Researcher: A lone asparagine links a strand to a helix at this site on the HPr-rel-A system PqqD family peptide chaperone from Crenothrix polyspora.

The target sequence is: MTQNTRWQSVSNIELYTTQENEDNNSIVYNPLSGETHQLNLMAIDALNFLHQPASVSALTQHICSLYQTDSTDDIHLHMTQLIEQFDDLGLIKLCQS

The starting nanobody is: EVQLVESGGGLVQPGGSLRLSCTTSTSIFGLFRHGWYRQAPGKQRELVASIVTDSRINYADSMKGRFTISRDNARNTVFLEMNNLTTEDTAVYYCNADDLLSDNGDGSYWGQGTQVTVSS

Computed backbone of the complex, before any changes:
Amino acid sequence: MTQNTRWQSVSNIELYTTQENEDNNSIVYNPLSGETHQLNLMAIDALNFLHQPASVSALTQHICSLYQTDSTDDIHLHMTQLIEQFDDLGLIKLCQS
Amino acid sequence: EVQLVESGGGLVQPGGSLRLSCTTSTSIFGLFRHGWYRQAPGKQRELVASIVTDSRINYADSMKGRFTISRDNARNTVFLEMNNLTTEDTAVYYCNADDLLSDNGDGSYWGQGTQVTVSS
Repeated sequence: MTQNTRWQSVSNIELYTTQENEDNNSIVYNPLSGETHQLNLMAIDALNFLHQPASVSALTQHICSLYQTDSTDDIHLHMTQLIEQFDDLGLIKLCQS
Repeated sequence: EVQLVESGGGLVQPGGSLRLSCTTSTSIFGLFRHGWYRQAPGKQRELVASIVTDSRINYADSMKGRFTISRDNARNTVFLEMNNLTTEDTAVYYCNADDLLSDNGDGSYWGQGTQVTVSS
């Protein structure tokens, strides 16, 4: 039985939102990689929720609640893809449960 | 595939009010950033207001206090209440929906627009 894998954002990520990008996208700086990334609003919401350890299922339920929607399957698929992208970019890490 | 249909435009006197509606054909209405833009003759299209949730609303500075954006998730509809209108508000108003599940902005959809004319 696979336990729900839990992920957490790395602690040194810097988030920069300009007035023009606040409604569309934000800039995330990862000081460990020295790279910057442009993330849309939902991706930023997901990254903020992952400040505490969470599974994809917990993240999905949070996003559904935040956006006041019952599109759980669509969100779960997108959150799964987003977790993979965040991990590849070094923005999150695997947590021991 | 996502279709947006505006309604509620028309002719109104200065100081008057109008309510615009935009109905969106989608099963994932709550996963879009919805917006109203306007374009007056000879001008660039500009943001009027946008909404992601009832607590995540943005207004262009010149529209604050006069315009209110809201949504009805059950009816897939976004509204723009426009009050105290002036001739400077005369424009074609477009509704817009940006798919928040799109990483690169490919999911932006626009209506055909509804004319608002403020004239004495």

Numbering runs sequentially along each chain, with no antibody scheme. How do they meet?

Modeller: All structures and binding effects here are computed, not measured. That asparagine, target N40, hydrogen-bonds to the backbone of binder L100. In CDR3, L100 rests against target M42 and Y67, and L101 against target M42 and H78. In CDR1, L31 meets target I75, and R33 bonds to the backbone of target D23.

Researcher: I can only afford variants that improve binding. Does L31N/D103E qualify?

Modeller: It doesn't; predicted binding falls sharply. Binder L31 loses the greasy side chain lying against target I75, while D103, which only grazes the target, lengthens but stays acidic. No reliable pose emerges. A polar amide may suit isoleucine poorly, but neither edit is isolated.

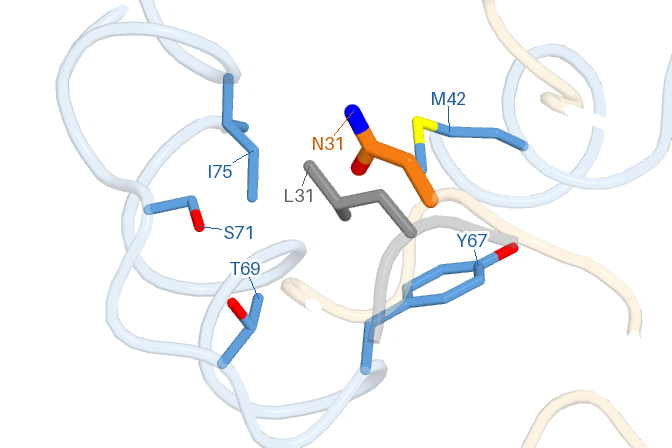
L31N is overlaid on the earlier pose, with the old side chain gray, the new one orange, and target residues including M42, Y67 and I75 blue. Only one of the repeated predictions is pictured each time, with dashes for its possible hydrogen bonds; only those that persist from model to model count as bonds in the text.

Researcher: How does L31E/D54N/L100R/D103E stack up against the working design?

Modeller: Far behind it in predicted binding, with no dependable pose. Charges replace the binder leucines touching target I75, M42 and Y67, and burying charge there is plausibly costly. Binder D54 and D103 have little contact to lose.

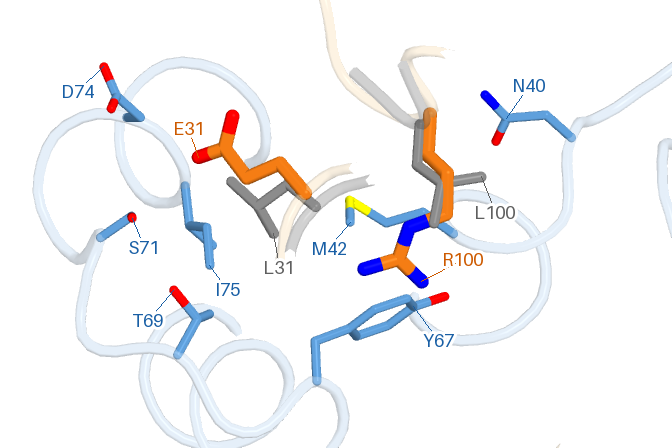
L100R and L31E are overlaid on the earlier pose near target M42, Y67 and I75.

Researcher: Would I28H/L31H disrupt binding?

Modeller: No, modelled binding looks undisturbed, and the working design stays. Binder position 28 skims target S71 and D74 with either side chain. Binder H31 gives up target I75, but binder L101 picks it up, which may compensate.

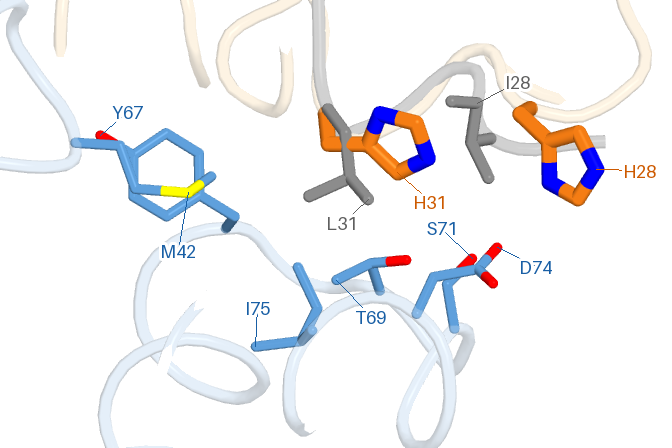
L31H and I28H appear with target S71, D74 and I75.

Researcher: If the binder carried L31P/V52Y, would binding get stronger?

Modeller: No, it is predicted to weaken greatly, leaving no trustworthy pose. Proline removes the leucine at target I75 and may bend CDR1. In CDR2, tyrosine may be too bulky where valine fits against target L41 and Y67.

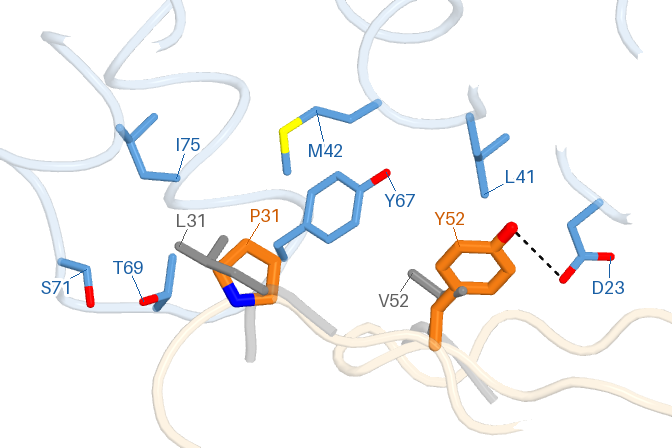
L31P and V52Y appear with target L41, Y67 and I75.

Researcher: How does S50R/R56L look for binding?

Modeller: Poor; computed binding deteriorates badly, and the pose is uncertain. Binder R56 lies against target L41 and forms a salt bridge with target D45, a bridge leucine cannot make. Binder S50 has no stable contact, though arginine there might crowd CDR2.

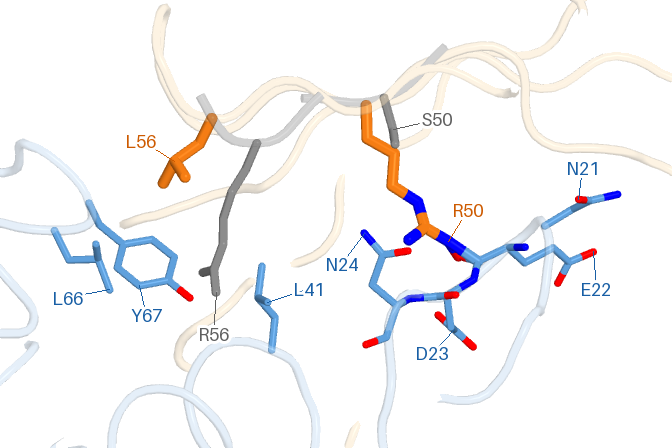
R56L and S50R appear with target D23, L41 and Y67.

Researcher: Does S50P/V52I/N58D/L100P qualify as an improvement?

Modeller: It doesn't; expected binding drops steeply, without a credible pose. Proline lacks a backbone NH and could upset binder L100's hold on target N40, M42 and Y67. The CDR2 edits add another proline, enlarge the valine beside target L41 and charge a noncontacting position, so blame cannot be assigned.

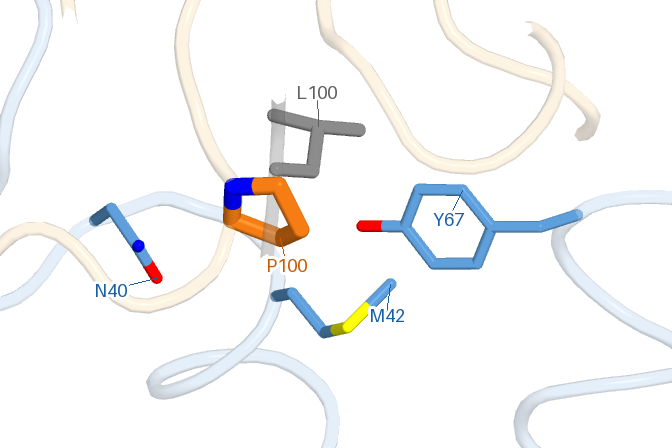
L100P appears with target N40, M42 and Y67.

Researcher: How does I28L/G30M/L31A/R33I compare with the working design?

Modeller: Behind it, by prediction. Alanine has less reach toward target I75, and isoleucine cannot reproduce binder R33's side-chain bond to target D23. Binder I28 and G30 make only glancing contacts beforehand. With no settled pose, these explanations remain inferences.

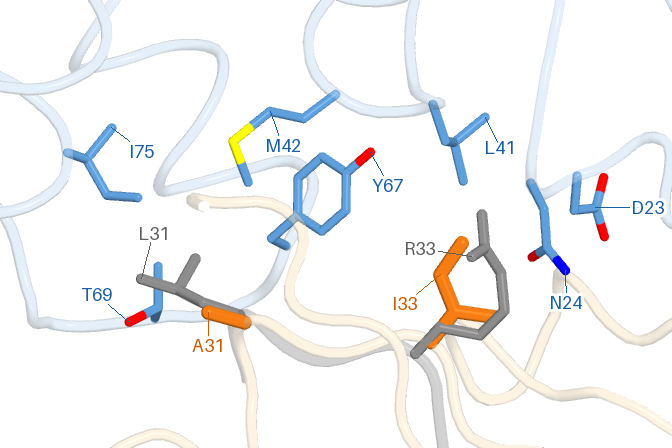
R33I and L31A appear with target D23, N24 and I75.

Researcher: Would L31M/D103L disrupt binding?

Modeller: No, it greatly enhances predicted binding and becomes the working design. Flexible binder M31 keeps target I75 and also reaches I63, Y67 and T69. Binder L103 settles against target L82, where aspartate only brushed nearby residues, suggesting that this helix face prefers a nonpolar partner. Binder S27 and I28 also gain contacts with target S71 and D74, respectively. Neither edit can take sole credit.

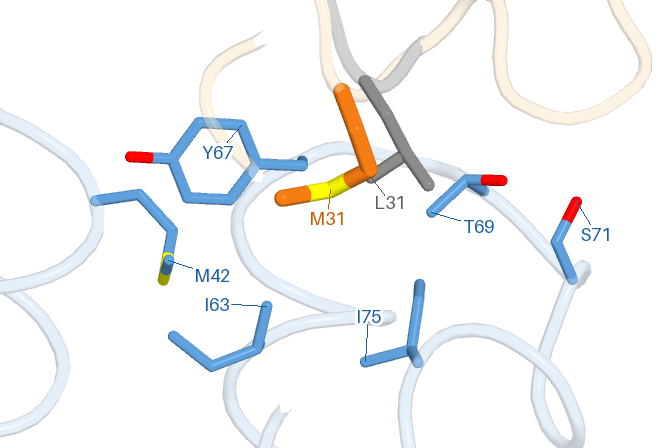
L31M appears with target I63, Y67, T69 and I75.

Researcher: With I28S/M31L/S102V/L103P, would binding get stronger?

Modeller: No, it is expected to stay about the same, so these edits are not kept. Binder S28 lets go of target D74, and binder L31 retains only target T69. Binder V102 and P103, however, make backbone bonds to target N40, and the proline lies against target H78 and L82. Gains in CDR3 may offset losses in CDR1.

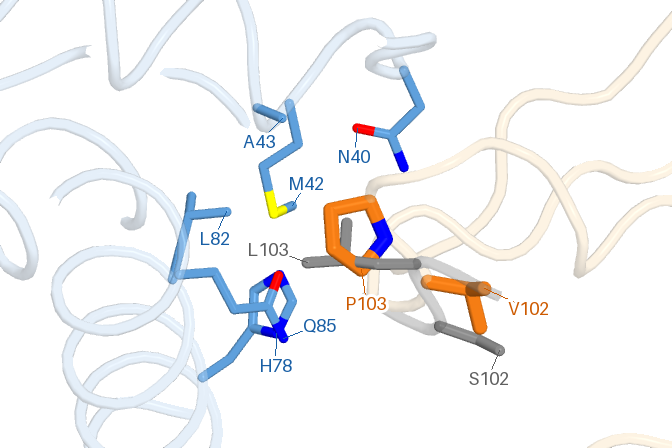
L103P and S102V appear with target N40, H78 and L82.

Researcher: How does G30L/M31L/R56G/L101F look?

Modeller: Promising: predicted binding improves, making this the working design. Binder F101 keeps leucine's contacts with target M42 and H78 and adds I63, Y67 and M79, so its ring plausibly fills a hydrophobic pocket between helices. Binder L31 now meets target Y67 and H78, while L30 stays marginal.

The pose shifts, and binder D98 gains a hydrogen bond to target N40. Binder V52 loses its packing and G56 has no salt bridge, so those CDR2 contacts seem dispensable here. The gain belongs to the edits together.

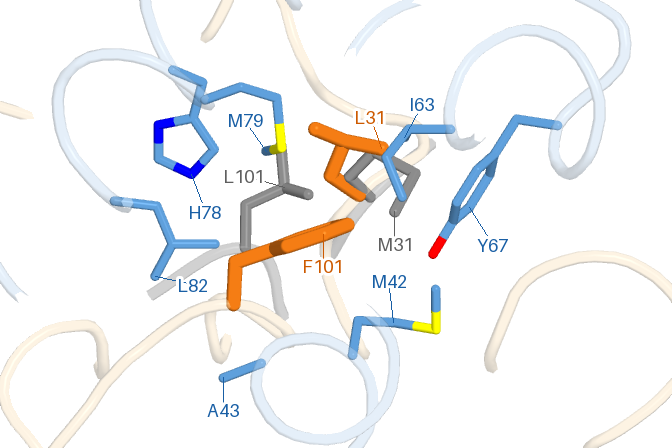
L101F and M31L appear near target M42, Y67 and H78, with the old binder overlaid on the new pose.

Researcher: Does I28S/F101L/S102V/L103D earn a place in my budget?

Modeller: It doesn't; computed binding plunges, and no pose is convincing. In the working design, binder L103 lies against target L39, Q85 and F86, a largely nonpolar patch likely to disfavor aspartate. The variant also removes the binder's F101 ring, shrinks I28 beside target D74 and H78, and branches S102 beside target N40.

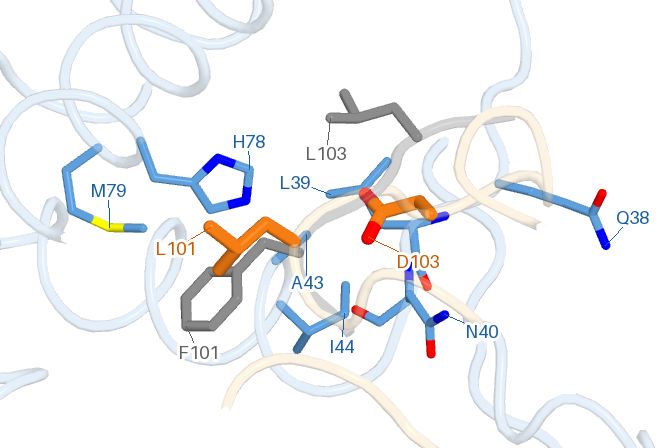
F101L and L103D are overlaid on the earlier pose near target L39, H78 and M79.

Researcher: How does D99S/F101L stack up?

Modeller: Far behind the working design in the predictions. Binder S99 keeps the backbone bond to target N40 but loses aspartate's bond to target H78. Binder L101 still touches target M42, H78 and M79, yet misses I63 and Y67. Binder D98's bond to target N40 also goes. Both poorer filling and lost hydrogen bonds could contribute.

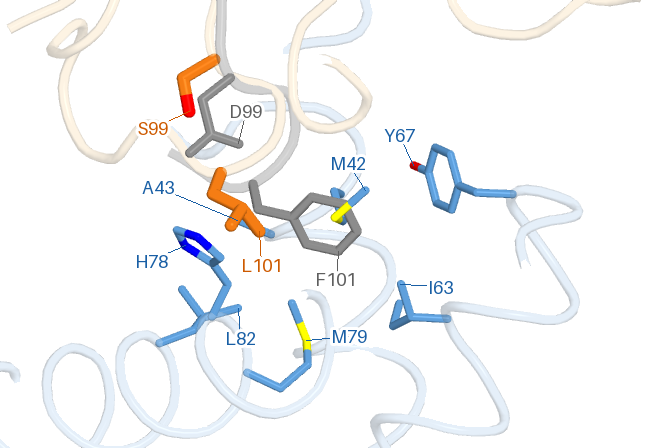
F101L and D99S appear with target I63, Y67 and H78.

Researcher: Would N58K/D98R/F101L/S102V disrupt binding?

Modeller: Yes, modelled binding is severely disrupted, with no reliable pose. Binder D98 and S102 both bond to target N40 beforehand, so reversing one's charge and branching the other may unsettle that region just as the aromatic ring is lost. Binder N58 has no lasting contact to lose.

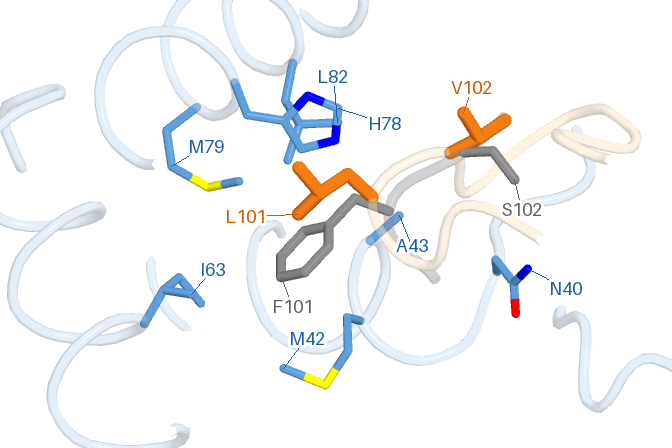
F101L and S102V are overlaid on the earlier pose near target N40, M42 and H78.

Researcher: If the binder carried I28V/S102T, would it bind more strongly?

Modeller: No, it is predicted to bind much more weakly. The shorter binder V28 keeps target D74 but loses H78. Binder T102 loses serine's backbone pairing with target N40, and binder D98's bond there disappears too. Branching may distort the loop in this pose, although valine at 102 is tolerated in a variant before the shift, and the edits are not separated.

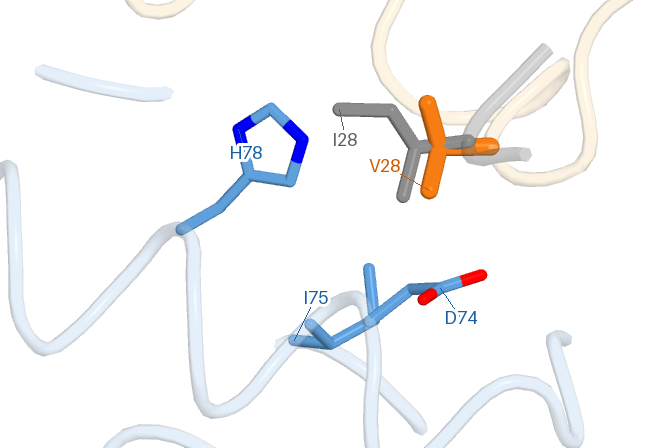
I28V appears with target D74, I75 and H78.

Researcher: How does L30M/R33G look for binding?

Modeller: Unremarkable, with predicted binding essentially unchanged, so the working design stays. Binder M30 turns a glancing touch on target Y67 into packing, without net benefit. Binder R33 by now only skims target D23, N24 and N40, which may explain why glycine is tolerated.

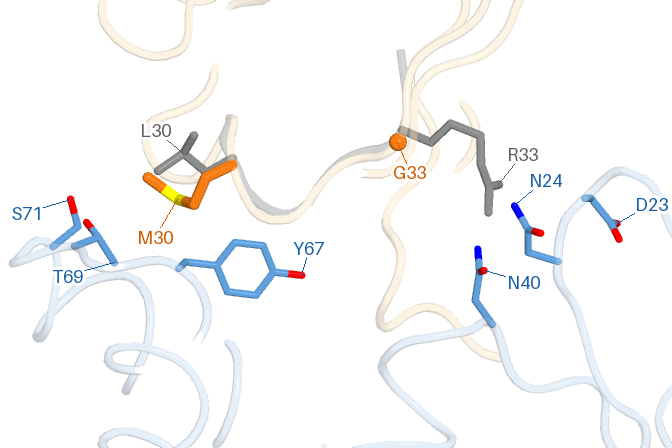
L30M and R33G appear with target D23, N24 and Y67.

Researcher: Does D98R/F101L qualify as improving binding?

Modeller: It doesn't; expected binding falls a long way, and the pose is unresolved. Long, positive arginine replaces the aspartate bonded to target N40, while leucine replaces the ring among target M42, I63, Y67, H78 and M79. Every variant with F101L fares badly, but it never comes alone.

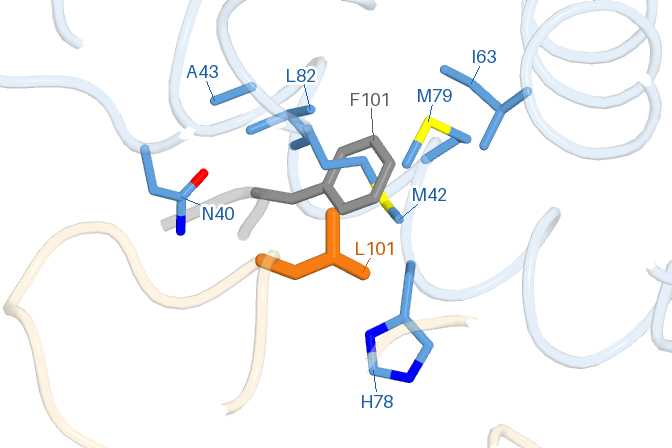
F101L appears with target M42, I63, H78 and M79.

Researcher: How does I28Q/L30R/S102L/N104Y compare with the working design?

Modeller: Far behind it in computed binding, with no dependable pose. Binder N104 rests on target H37 and hydrogen-bonds to the backbone of target Q38, while binder S102 pairs with target N40. Bulkier residues may spoil that close approach. The CDR1 edits also make I28 polar beside target H78 and put charge at the marginal L30.

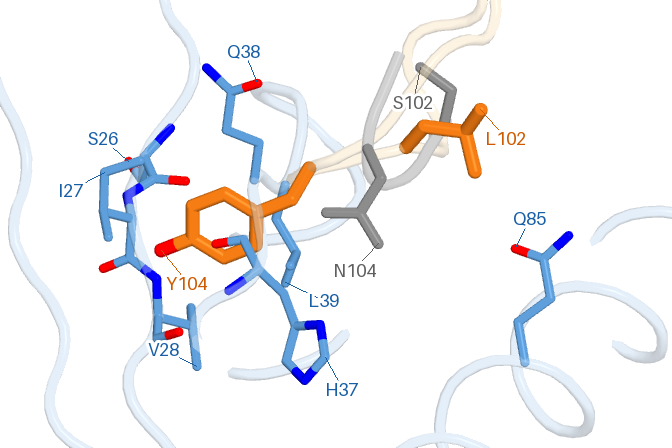
N104Y and S102L are overlaid on the earlier pose near target H37, Q38 and L39.

Researcher: Which design comes out best overall?

Modeller: The one carrying G30L/R56G/L101F/D103L relative to the start, with position 31 back to leucine. Its predicted binding is far better than the starting design's, and its modelled interface is moderately confident.

Its sequence is: EVQLVESGGGLVQPGGSLRLSCTTSTSIFLLFRHGWYRQAPGKQRELVASIVTDSGINYADSMKGRFTISRDNARNTVFLEMNNLTTEDTAVYYCNADDLFSLNGDGSYWGQGTQVTVSS

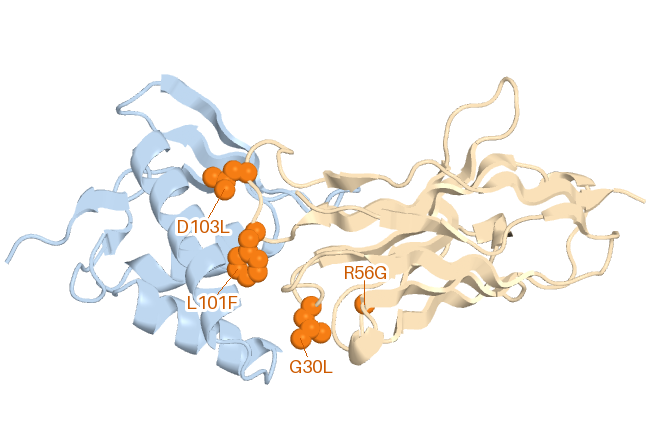
The final complex shows the target in pale blue and the binder in pale orange, with side chains changed from the start as orange spheres.

Researcher: What does this target want from a binder?

Modeller: The predictions favor a CDR3 combining hydrophobic packing with backbone pairing. That means an aromatic ring at binder 101 among target M42, I63, Y67, H78 and M79, and a nonpolar residue at binder 103 by target L39 and F86. Binder L100 pairs its backbone with target M42 and A43, while compact S102 and N104 pair with target N40 and Q38. Aspartates at binder 98 and 99 bond to target N40 and H78. In CDR1, nonpolar I28 and L31 add support around target H78, whereas binder 30, 33 and 56 appear more forgiving in the final pose.

The predictions disfavor charge at binder 31, 100 or 103, arginine at 98, a smaller residue at 101, proline at 31 or 100, and, in the final pose, extra bulk at 102 or 104. Because every variant combines edits, each of these preferences is an inference.